# A nanobody interface with a Flavobacteriales DUF5689 protein

The target was a DUF5689 domain-containing protein from Flavobacteriales.

Target sequence: MKKIVSLLALVVAFSSCQEDLQTNNPAFQAKQNDVYWRANDARVSVDEDGRMIITAFNQFETVTLETASTDPGIYVLGTTNQENFATYSNDVDGFSDYYDTGLYSGPAFKVSAMINRGTAYQANSTGAQTTGGSGSGLRVATQTTNGTVTAITVVARGVGYRPGDIITIVGGNNNATFRVINIQQSNGEIEIEEVENGLFTGTYKFNAVNEEGQVITFSEGVFYKIPLSTF

Starting nanobody, numbered sequentially along the chain: QVQLQESGGGLVQAGGSLRLSCAASGSTFIFALMGWYRQAPGKQREFVAISIFGNTRYAGSVKGRFTISRDNAKNTVYLQMNSLEPEDTAVYYCNVEHKRSRYWGQGTQVTVSA

A model of the two together, with the target as the first chain:
């Protein structure tokens, strides 16, 4: 914990500074929403499928990085890439918040044009309720012409929807429908730069979302000589 | 498929103690994260205690009264609950996290009478 020696304190021994940087387990760190963030400990495990999992944690927070293999290389993250993942959780006062680059259900982000424009609808500028799909709480403002819904605008994104969900707008004859195209998305990457003697070194960056569609961002992420755990 | 089996719940008077156990089976992998959550009627499920690579976290409401421990050889996590209060009445759930999936037991009822 306090084993990190200041580089200035080691100025006299330049080779010693280099060795201290290489032998210290200093870093799983990043900027979380542009604020410096670090873990107090981090361990690598390899699962039964040969996937790398780094678990990094401090008193309240856990970050995981998961890649399809342990080999050096770049591993793409995001909602559209379900092979590699990053997560963040915060466990404070009995409550947990959880963000994941791989969430496949969540708030509706993009919706389609009307599939069925319906009948007997009146325009609703404050947000009509909806039914259908795998989620709840999606509301849309509507424009109508001659009782048909001609345009919609998402007013509340809800939770738990999946791409492809068919949504019915409450009102009229309850027959206007549209489709959820996608949910709040994430992206990022993990780069494994070096694996030496069970020690993993690389970089990461990502944004991730929770079930409410809130976003957390980790930038300038580094991990340095994270040990493989025999736990 | 990971399976979790809780035991040790029951009825206890305030000030008493209980020890919960949860054995994980269906995998030879030793889980990095194991924990206990609880849910009282009409309330959201809340975390109680978490063990992550042997490091512990506690909810503020149980810190100093509850102790989480684990036996890695048995893939088993324990919750020692001392100085129980009526507010601790809930269904207690064992949890493990593996590869972004959470696995839950069926729950064990803990009831603390005045």
């Amino acid at each position: 914990m306090k084993k990190i020696v200041s580089l200035l304190a080691l100025v006299v021994a330049f080779s010693s500074c280099q060795e201290d940087l290489q032998t210290n387990n200093p870093a799983f760190q990043a900027k979380q929403n542009d604020v410096y963030w670090r873990a107090n400990d981090a361990r690598v495990s390899v699962d039964e499928d040969g996937r790398m999992i780094i678990t990094a944690f401090n008193q309240f927070e856990t970050v995981t990085l998961e890649t399809a293999s342990t080999d050096p290389g770049i591993y793409v993250l995001g909602t559209t890439n379900q092979e590699n993942f990053a997560t963040y959780s915060n466990d404070v006062d009995g409550f947990s918040d959880y963000y994941d680059t791989g969430l496949y259900s969540g708030p509706a982000f993009k919706v389609s044009a009307m599939i069925n424009r319906g009948t007997a609808y009146q325009a609703n500028s404050t947000g009509a309720q909806t039914t259908g799909g795998s989620g709840s709480g999606l509301r849309v403002a509507t424009q109508t012409t001659n009782g048909t819904v001609t345009a919609i605008t998402v007013v509340a994104r809800g939770v738990g929807y999946r791409p492809g969900d068919i949504i019915t707008i409450v009102g009229g004859n309850n027959n206007a429908t549209f489709r959820v195209i996608n949910i709040q998305q994430s992206n990022g990457e993990i780069e494994i730069e070096e694996v030496e003697n069970g020690l993993f070194t690389g970089t990461y960056k990502f944004n991730a979302v929770n079930e409410e569609g809130q976003v957390i961002t980790f930038s300038e992420g580094v991990f340095y000589k994270i040990p493989l755990s025999t736990f | 498929q990971v399976q979790l089996q809780e035991s040790g719940g029951g009825l206890v008077q305030a000030g008493g103690s209980l020890r919960l156990s949860c054995a994980a089976s269906g995998s030879t992998f030793i889980f990095a994260l194991m924990g206990w959550y609880r849910q009282a009627p009409g309330k959201q499920r809340e975390f109680v205690a978490i063990s992550i690579f042997g490091n512990t976290r506690y909810a503020g409401s149980v810190k100093g009264r509850f102790t989480i421990s684990r036996d890695n050889a048995k893939n088993t996590v324990y919750l020692q609950m001392n100085s129980l209060e009526p507010e601790d009445t809930a269904v207690y759930y064992c949890n493990v996290e593996h590869k972004r999936s959470r696995y839950w037991g069926q729950g064990t009822q803990v009831t603390v009478s005045a």

All structures and effects on binding were computed, and none was measured experimentally.

## Positions 31 and 100 in CDR1 and CDR3

The first candidate changed binder phenylalanine 31 to aspartate, replacing a CDR1 ring that only grazed target Phe231. In the modelled complex, it bound far less favorably than the parent sequence. No reliable pose emerged, so contacts could not explain the loss, though a negative charge may have been unwelcome near this acidic surface.

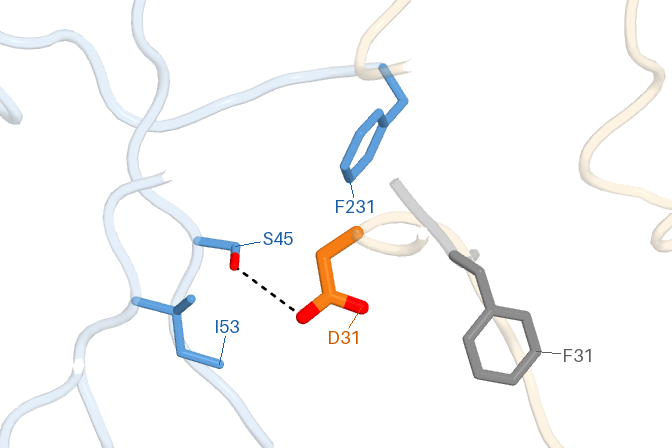
Phenylalanine 31 (old side chain, gray) to aspartate (new, orange), with target Ser45, Ile53 and Phe231 in blue. Throughout, dashed lines are the polar contacts of just the one model drawn; the discussion ignores those that don't recur across predictions.

In CDR3, binder arginine 100 was changed to glycine. The arginine had rested against target Phe85 and Thr87 and formed a salt bridge with target Asp100. Swapped into the parent sequence, glycine severely impaired predicted binding. The candidate could not be placed with confidence, suggesting that the starting design relied on those contacts.

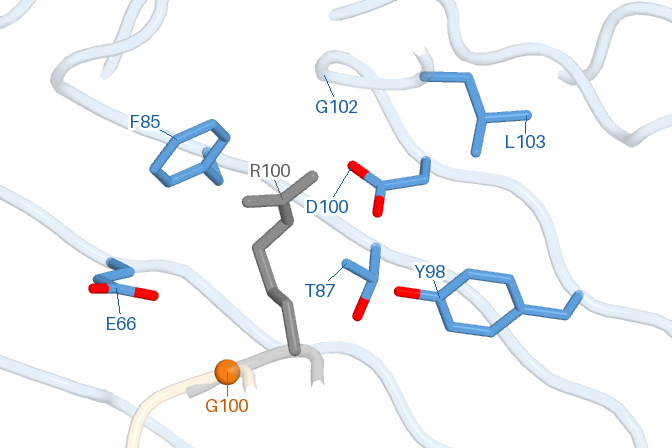
Arginine 100 to glycine, laid onto the parent's pose, with target Phe85, Thr87 and Asp100.

Binder phenylalanine 31 was next changed to threonine, again removing the ring that brushed target Phe231. With this change, the modelled complex weakened. Its pose was uncertain, but because threonine is neutral, charge alone seemed unlikely to explain this position's sensitivity. The ring may have helped to shape CDR1.

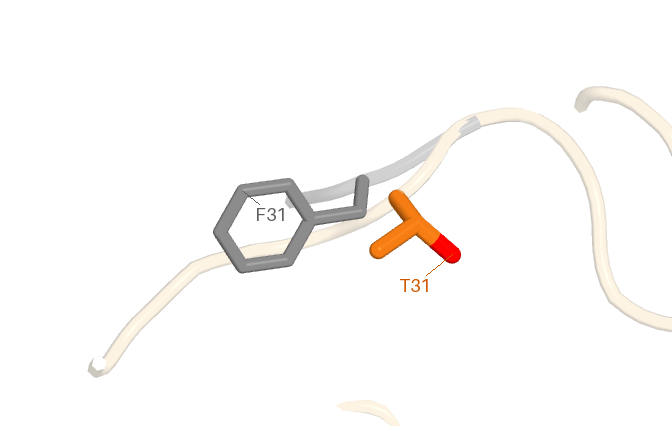
Phenylalanine 31 to threonine, with no target residue close enough to be drawn.

## Positions 53 and 54 in CDR2, and the middle of CDR3

Binder glycine 54, in CDR2, was changed to aspartate. The glycine had made only glancing contact with target Phe231. The prediction was that, were the binder to take on this change, binding would improve greatly, and the candidate became the parent sequence.

Binder Asp54 formed a salt bridge with target Arg43 and lay against target Phe231. Binder Ser27 gained a hydrogen bond to target Glu48, and binder Phe29 settled against target Ser45 and Ile53. Meanwhile, binder Lys99 lost its salt bridge to target Asp47, and binder Arg100 left target Thr87. Pairing with a positive residue on a mostly acidic surface probably anchored CDR2 and helped seat CDR1.

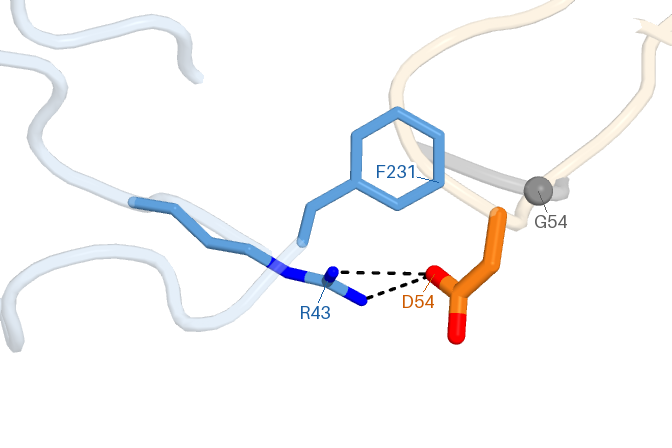
Glycine 54 to aspartate, with target Arg43 and Phe231.

Binder lysine 99, a CDR3 residue paired with target Asp49, was changed to arginine. When this was applied, predicted binding stayed about flat, and the lysine was kept. Arginine formed salt bridges with both Asp47 and Asp49 of the target, and binder Tyr37 met target Ser96, but binder Arg100 lost a backbone hydrogen bond to target Tyr98. Either positive side chain apparently suited this acidic patch.

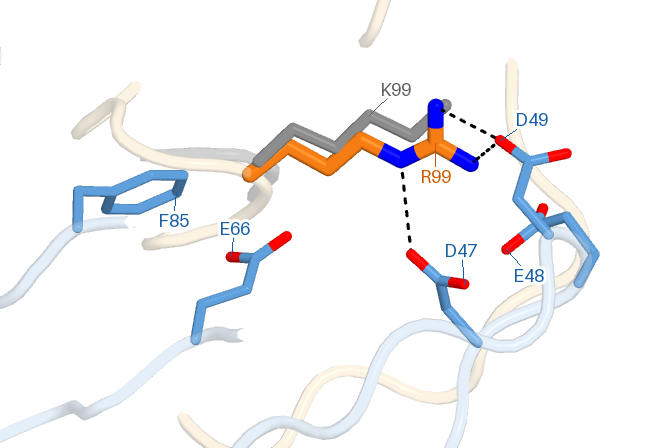
Lysine 99 to arginine, with target Asp47, Glu48 and Asp49.

Binder phenylalanine 53 was changed to methionine. Its ring had sat among target Arg43, Thr55, Phe57, Ser229 and Phe231. Against the parent sequence, computed binding was far weaker. Methionine reached only target Arg43 and Phe231, and the contacts recently gained by binder Ser27 and Phe29 disappeared, although binder Ala32 and Asn72 made new ones with target Phe231. A flexible chain probably could not fill the site as a flat ring did.

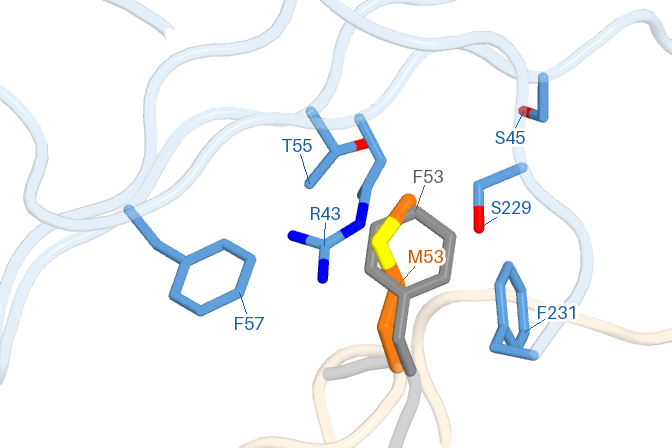
Phenylalanine 53 to methionine, with target Arg43, Thr55, Phe57, Ser229 and Phe231.

Binder arginine 100 was then changed to isoleucine. In the current parent it lay against target Phe85, Asp100 and Gly102 and hydrogen-bonded to target Gln82, Tyr104 and the Gly102 backbone, while its own backbone bonded to target Glu66 and Tyr98. In the modelled complex, the candidate bound far less favorably than the parent sequence.

Isoleucine retained only the packing against target Phe85. Binder Phe29, Ala32 and Asp54 also lost touch with target Ile53, Thr55 and Phe231, respectively. A side chain branched so near the backbone may have constrained the loop and shifted the binder.

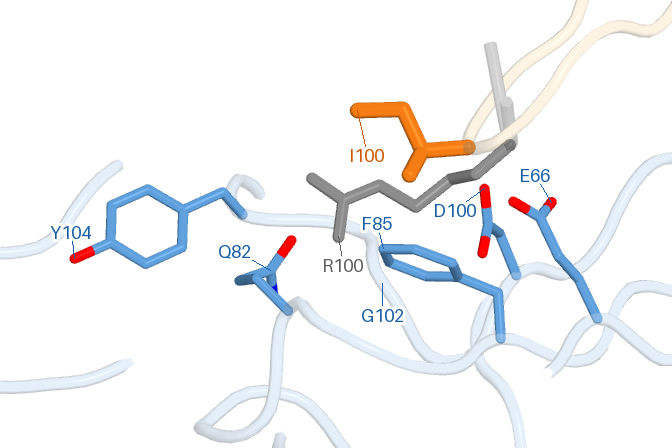
Arginine 100 to isoleucine, with target Glu66, Gln82, Phe85, Asp100, Gly102 and Tyr104.

Binder arginine 100 to glycine was tried again, now alongside Asp54, removing the side chain that reached target Gln82, Phe85, Asp100, Gly102 and Tyr104. Swapped into this parent sequence, the change boosted predicted binding and was carried forward.

Binder Gly100 kept the backbone hydrogen bond to target Glu66, and binder framework residue Glu46 gained contact with target Gly94. Only binder Asp54 distinguished this candidate from the earlier glycine one. With CDR2 anchored, the arginine was plausibly dispensable, and glycine may have allowed a backbone shape that isoleucine resisted.

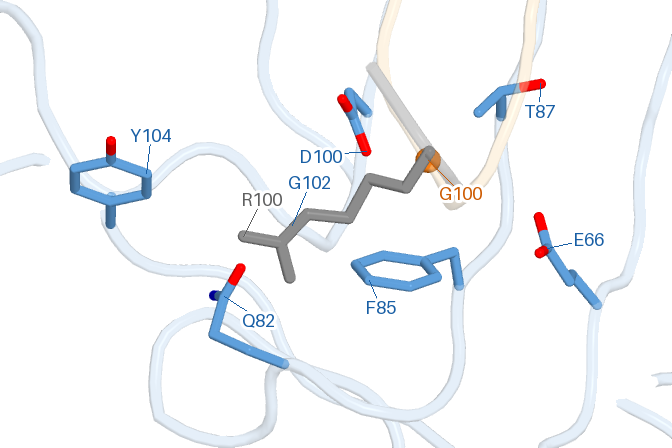
Arginine 100 to glycine, with target Glu66, Gln82, Phe85, Asp100 and Tyr104.

## Position 31 in CDR1 and position 57 in CDR2

Binder phenylalanine 31 to aspartate was repeated in the new parent, where the ring still just skimmed target Phe231. Owing to this change, the modelled complex weakened sharply. Again there was no dependable pose to explain why, and the adopted changes had not made the ring expendable.

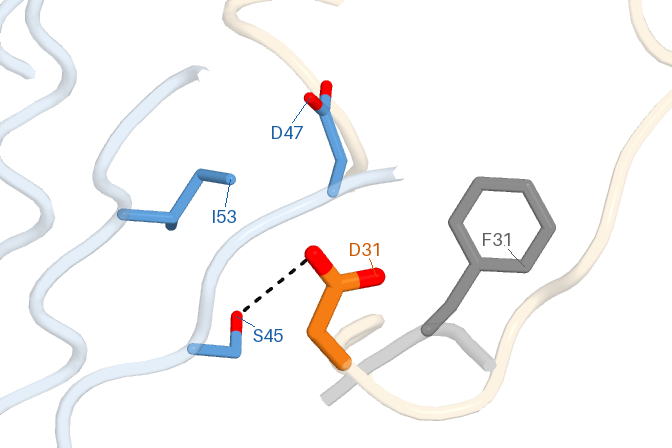
Phenylalanine 31 to aspartate, with target Ser45, Asp47 and Ile53.

Binder arginine 57 was changed to valine. On the target, the arginine had hydrogen-bonded to Thr62 and the backbones of Asn58, Gln59 and Glu61, leaned on Gln59 and Phe60, and formed a salt bridge with Asp91. Were the binder to take on valine, the expected result would be a large loss of binding. No trustworthy pose was found, presumably because a short, nonpolar side chain could replace neither the charge nor the hydrogen bonds.

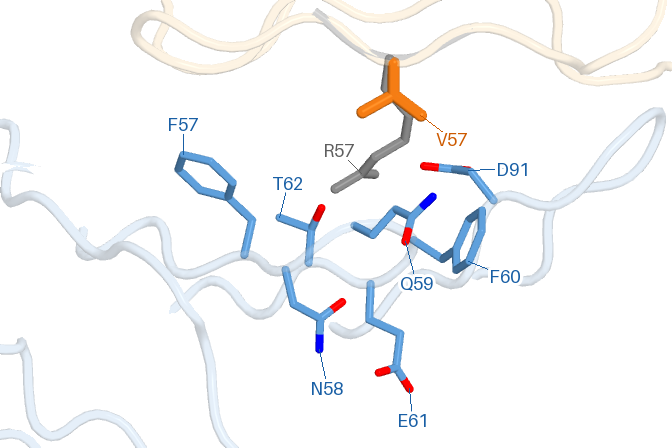
Arginine 57 to valine, laid onto the parent's pose, with target Asn58 through Thr62 and Asp91.

## The flanks of CDR3, near target Tyr98

Binder glutamate 97 was changed to methionine. The glutamate had hydrogen-bonded to target Thr64, Thr87 and Tyr98, also packing against the latter two. With methionine applied, predicted binding stayed roughly level, and the parent sequence was retained.

Methionine touched only target Tyr98, and binder Lys99 lost its backbone hydrogen bond to target Glu66. Binder Phe47, however, gained packing and a backbone-to-backbone hydrogen bond with target Gly94. Those gains, or the lower cost of burying an uncharged side chain, may have offset the lost bonds.

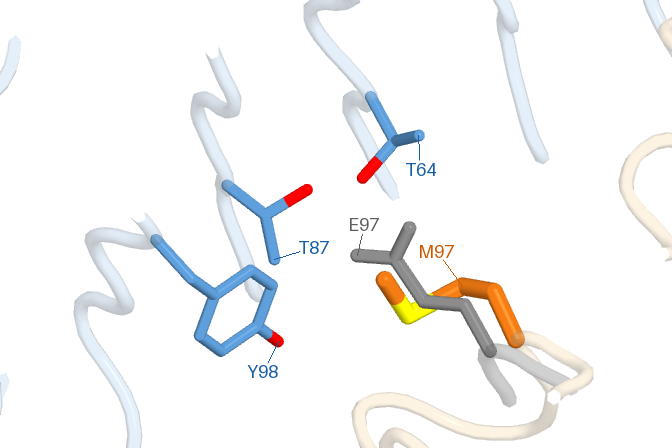
Glutamate 97 to methionine, with target Thr64, Thr87 and Tyr98.

Binder arginine 102, which lay against target Tyr98, was changed to methionine. Compared with the parent sequence, predicted binding was much weaker. The local contact survived, but binder Ser27, Phe29 and Phe53 lost their contacts with target Glu48, Ser45 and Phe57, respectively. The positive charge may have helped orient the whole binder on the acidic surface.

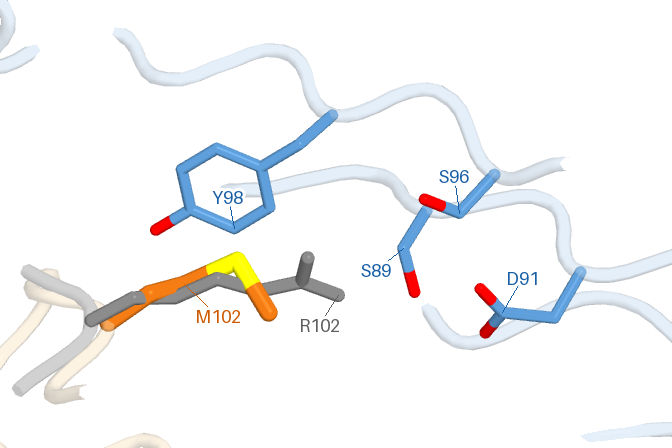
Arginine 102 to methionine, with target Ser89, Asp91, Ser96 and Tyr98.

## CDR2 around target Phe57

Binder phenylalanine 53 was changed to glutamine, removing the ring nestled among target Arg43, Thr55, Phe57, Ser229 and Phe231. In the modelled complex, this candidate bound far less favorably than the parent sequence. Its placement was unreliable, but together with the methionine result it suggested a need for an aromatic ring.

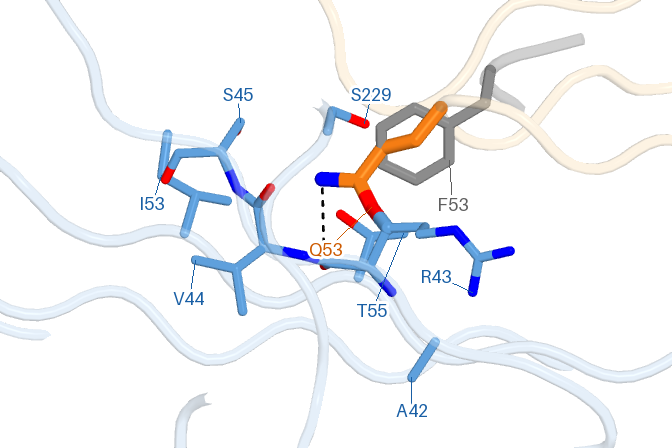
Phenylalanine 53 to glutamine, with target Arg43, Ser45, Thr55 and Ser229.

Binder isoleucine 52, which pressed against target Phe57, was changed to arginine. Swapped into the parent sequence, arginine greatly impaired predicted binding. No convincing pose resulted. A long, charged side chain probably fitted poorly at this hydrophobic contact, despite the acidic surface elsewhere.

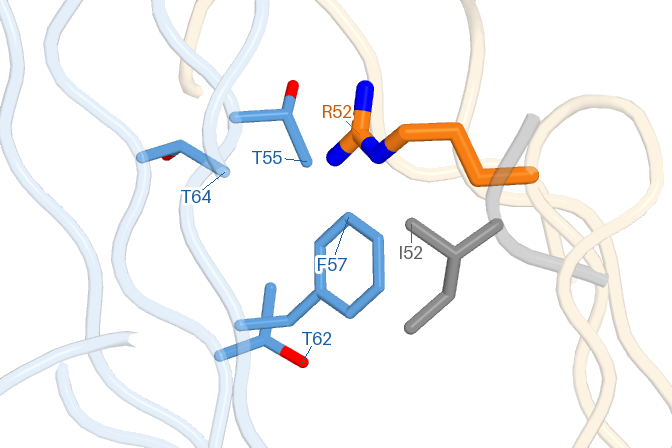
Isoleucine 52 to arginine, laid onto the parent's pose, with target Thr55, Phe57, Thr62 and Thr64.

Binder phenylalanine 53 was changed to tyrosine, at the same site lined by target Arg43, Thr55, Phe57, Ser229 and Phe231. With this change, the modelled complex held about as well as before, and phenylalanine was kept. Tyrosine preserved the packing except against target Phe57 and added hydrogen bonds to target Ser45 and the Arg43 backbone, while binder Leu33 lost contact with target Thr62. The ring appeared to be what mattered, with the hydroxyl bringing no net benefit.

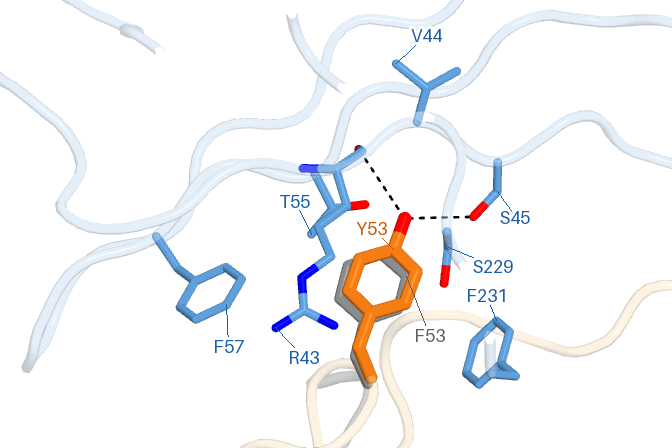
Phenylalanine 53 to tyrosine, with target Arg43, Ser45, Thr55, Phe57, Ser229 and Phe231.

Binder isoleucine 52 was changed to histidine, again at the contact with target Phe57. Were the binder to adopt it, the predicted result would be a large loss of binding. The pose could not be established. Like arginine, histidine is more polar than isoleucine and differently shaped, and either property could have been responsible.

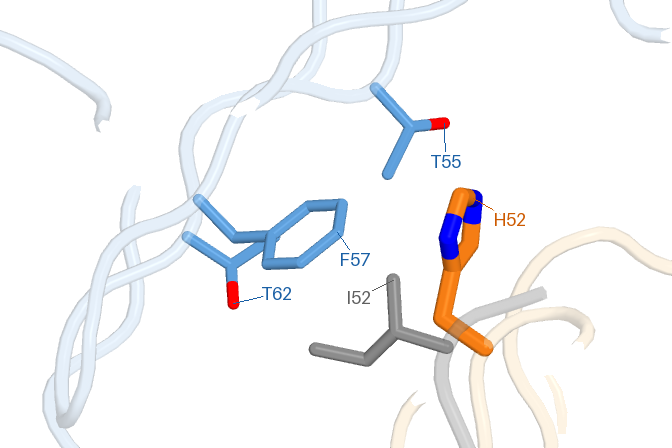
Isoleucine 52 to histidine, laid onto the parent's pose, with target Thr55, Phe57 and Thr62.

## The whole interface

The best design combined glycine 54 to aspartate with arginine 100 to glycine. Its interface was modelled with confidence, and its predicted binding was far better than that of the starting nanobody.

Final sequence: QVQLQESGGGLVQAGGSLRLSCAASGSTFIFALMGWYRQAPGKQREFVAISIFDNTRYAGSVKGRFTISRDNAKNTVYLQMNSLEPEDTAVYYCNVEHKGSRYWGQGTQVTVSA

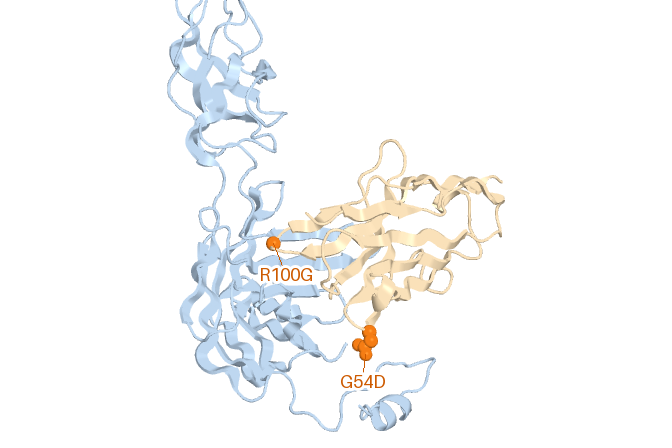
The final complex, with the target pale blue, the binder pale orange and side chains that differ from the start as orange spheres.

The predictions favored a binder anchored through CDR2, with an aliphatic residue at 52 against target Phe57, an aromatic ring at 53, aspartate at 54 paired with target Arg43, and arginine at 57 engaging target Asp91 and the stretch from Asn58 to Thr62. They also favored keeping binder Phe31 and Arg102, despite their modest direct contacts. Elsewhere in CDR3, they accepted lysine or arginine at 99 and glutamate or methionine at 97, and preferred glycine at 100 only once binder Asp54 was present.

In the binder, they argued against small polar residues at 31, arginine or histidine at 52, nonaromatic side chains at 53, isoleucine at 100, and nonpolar replacements for the arginines at 57 and 102.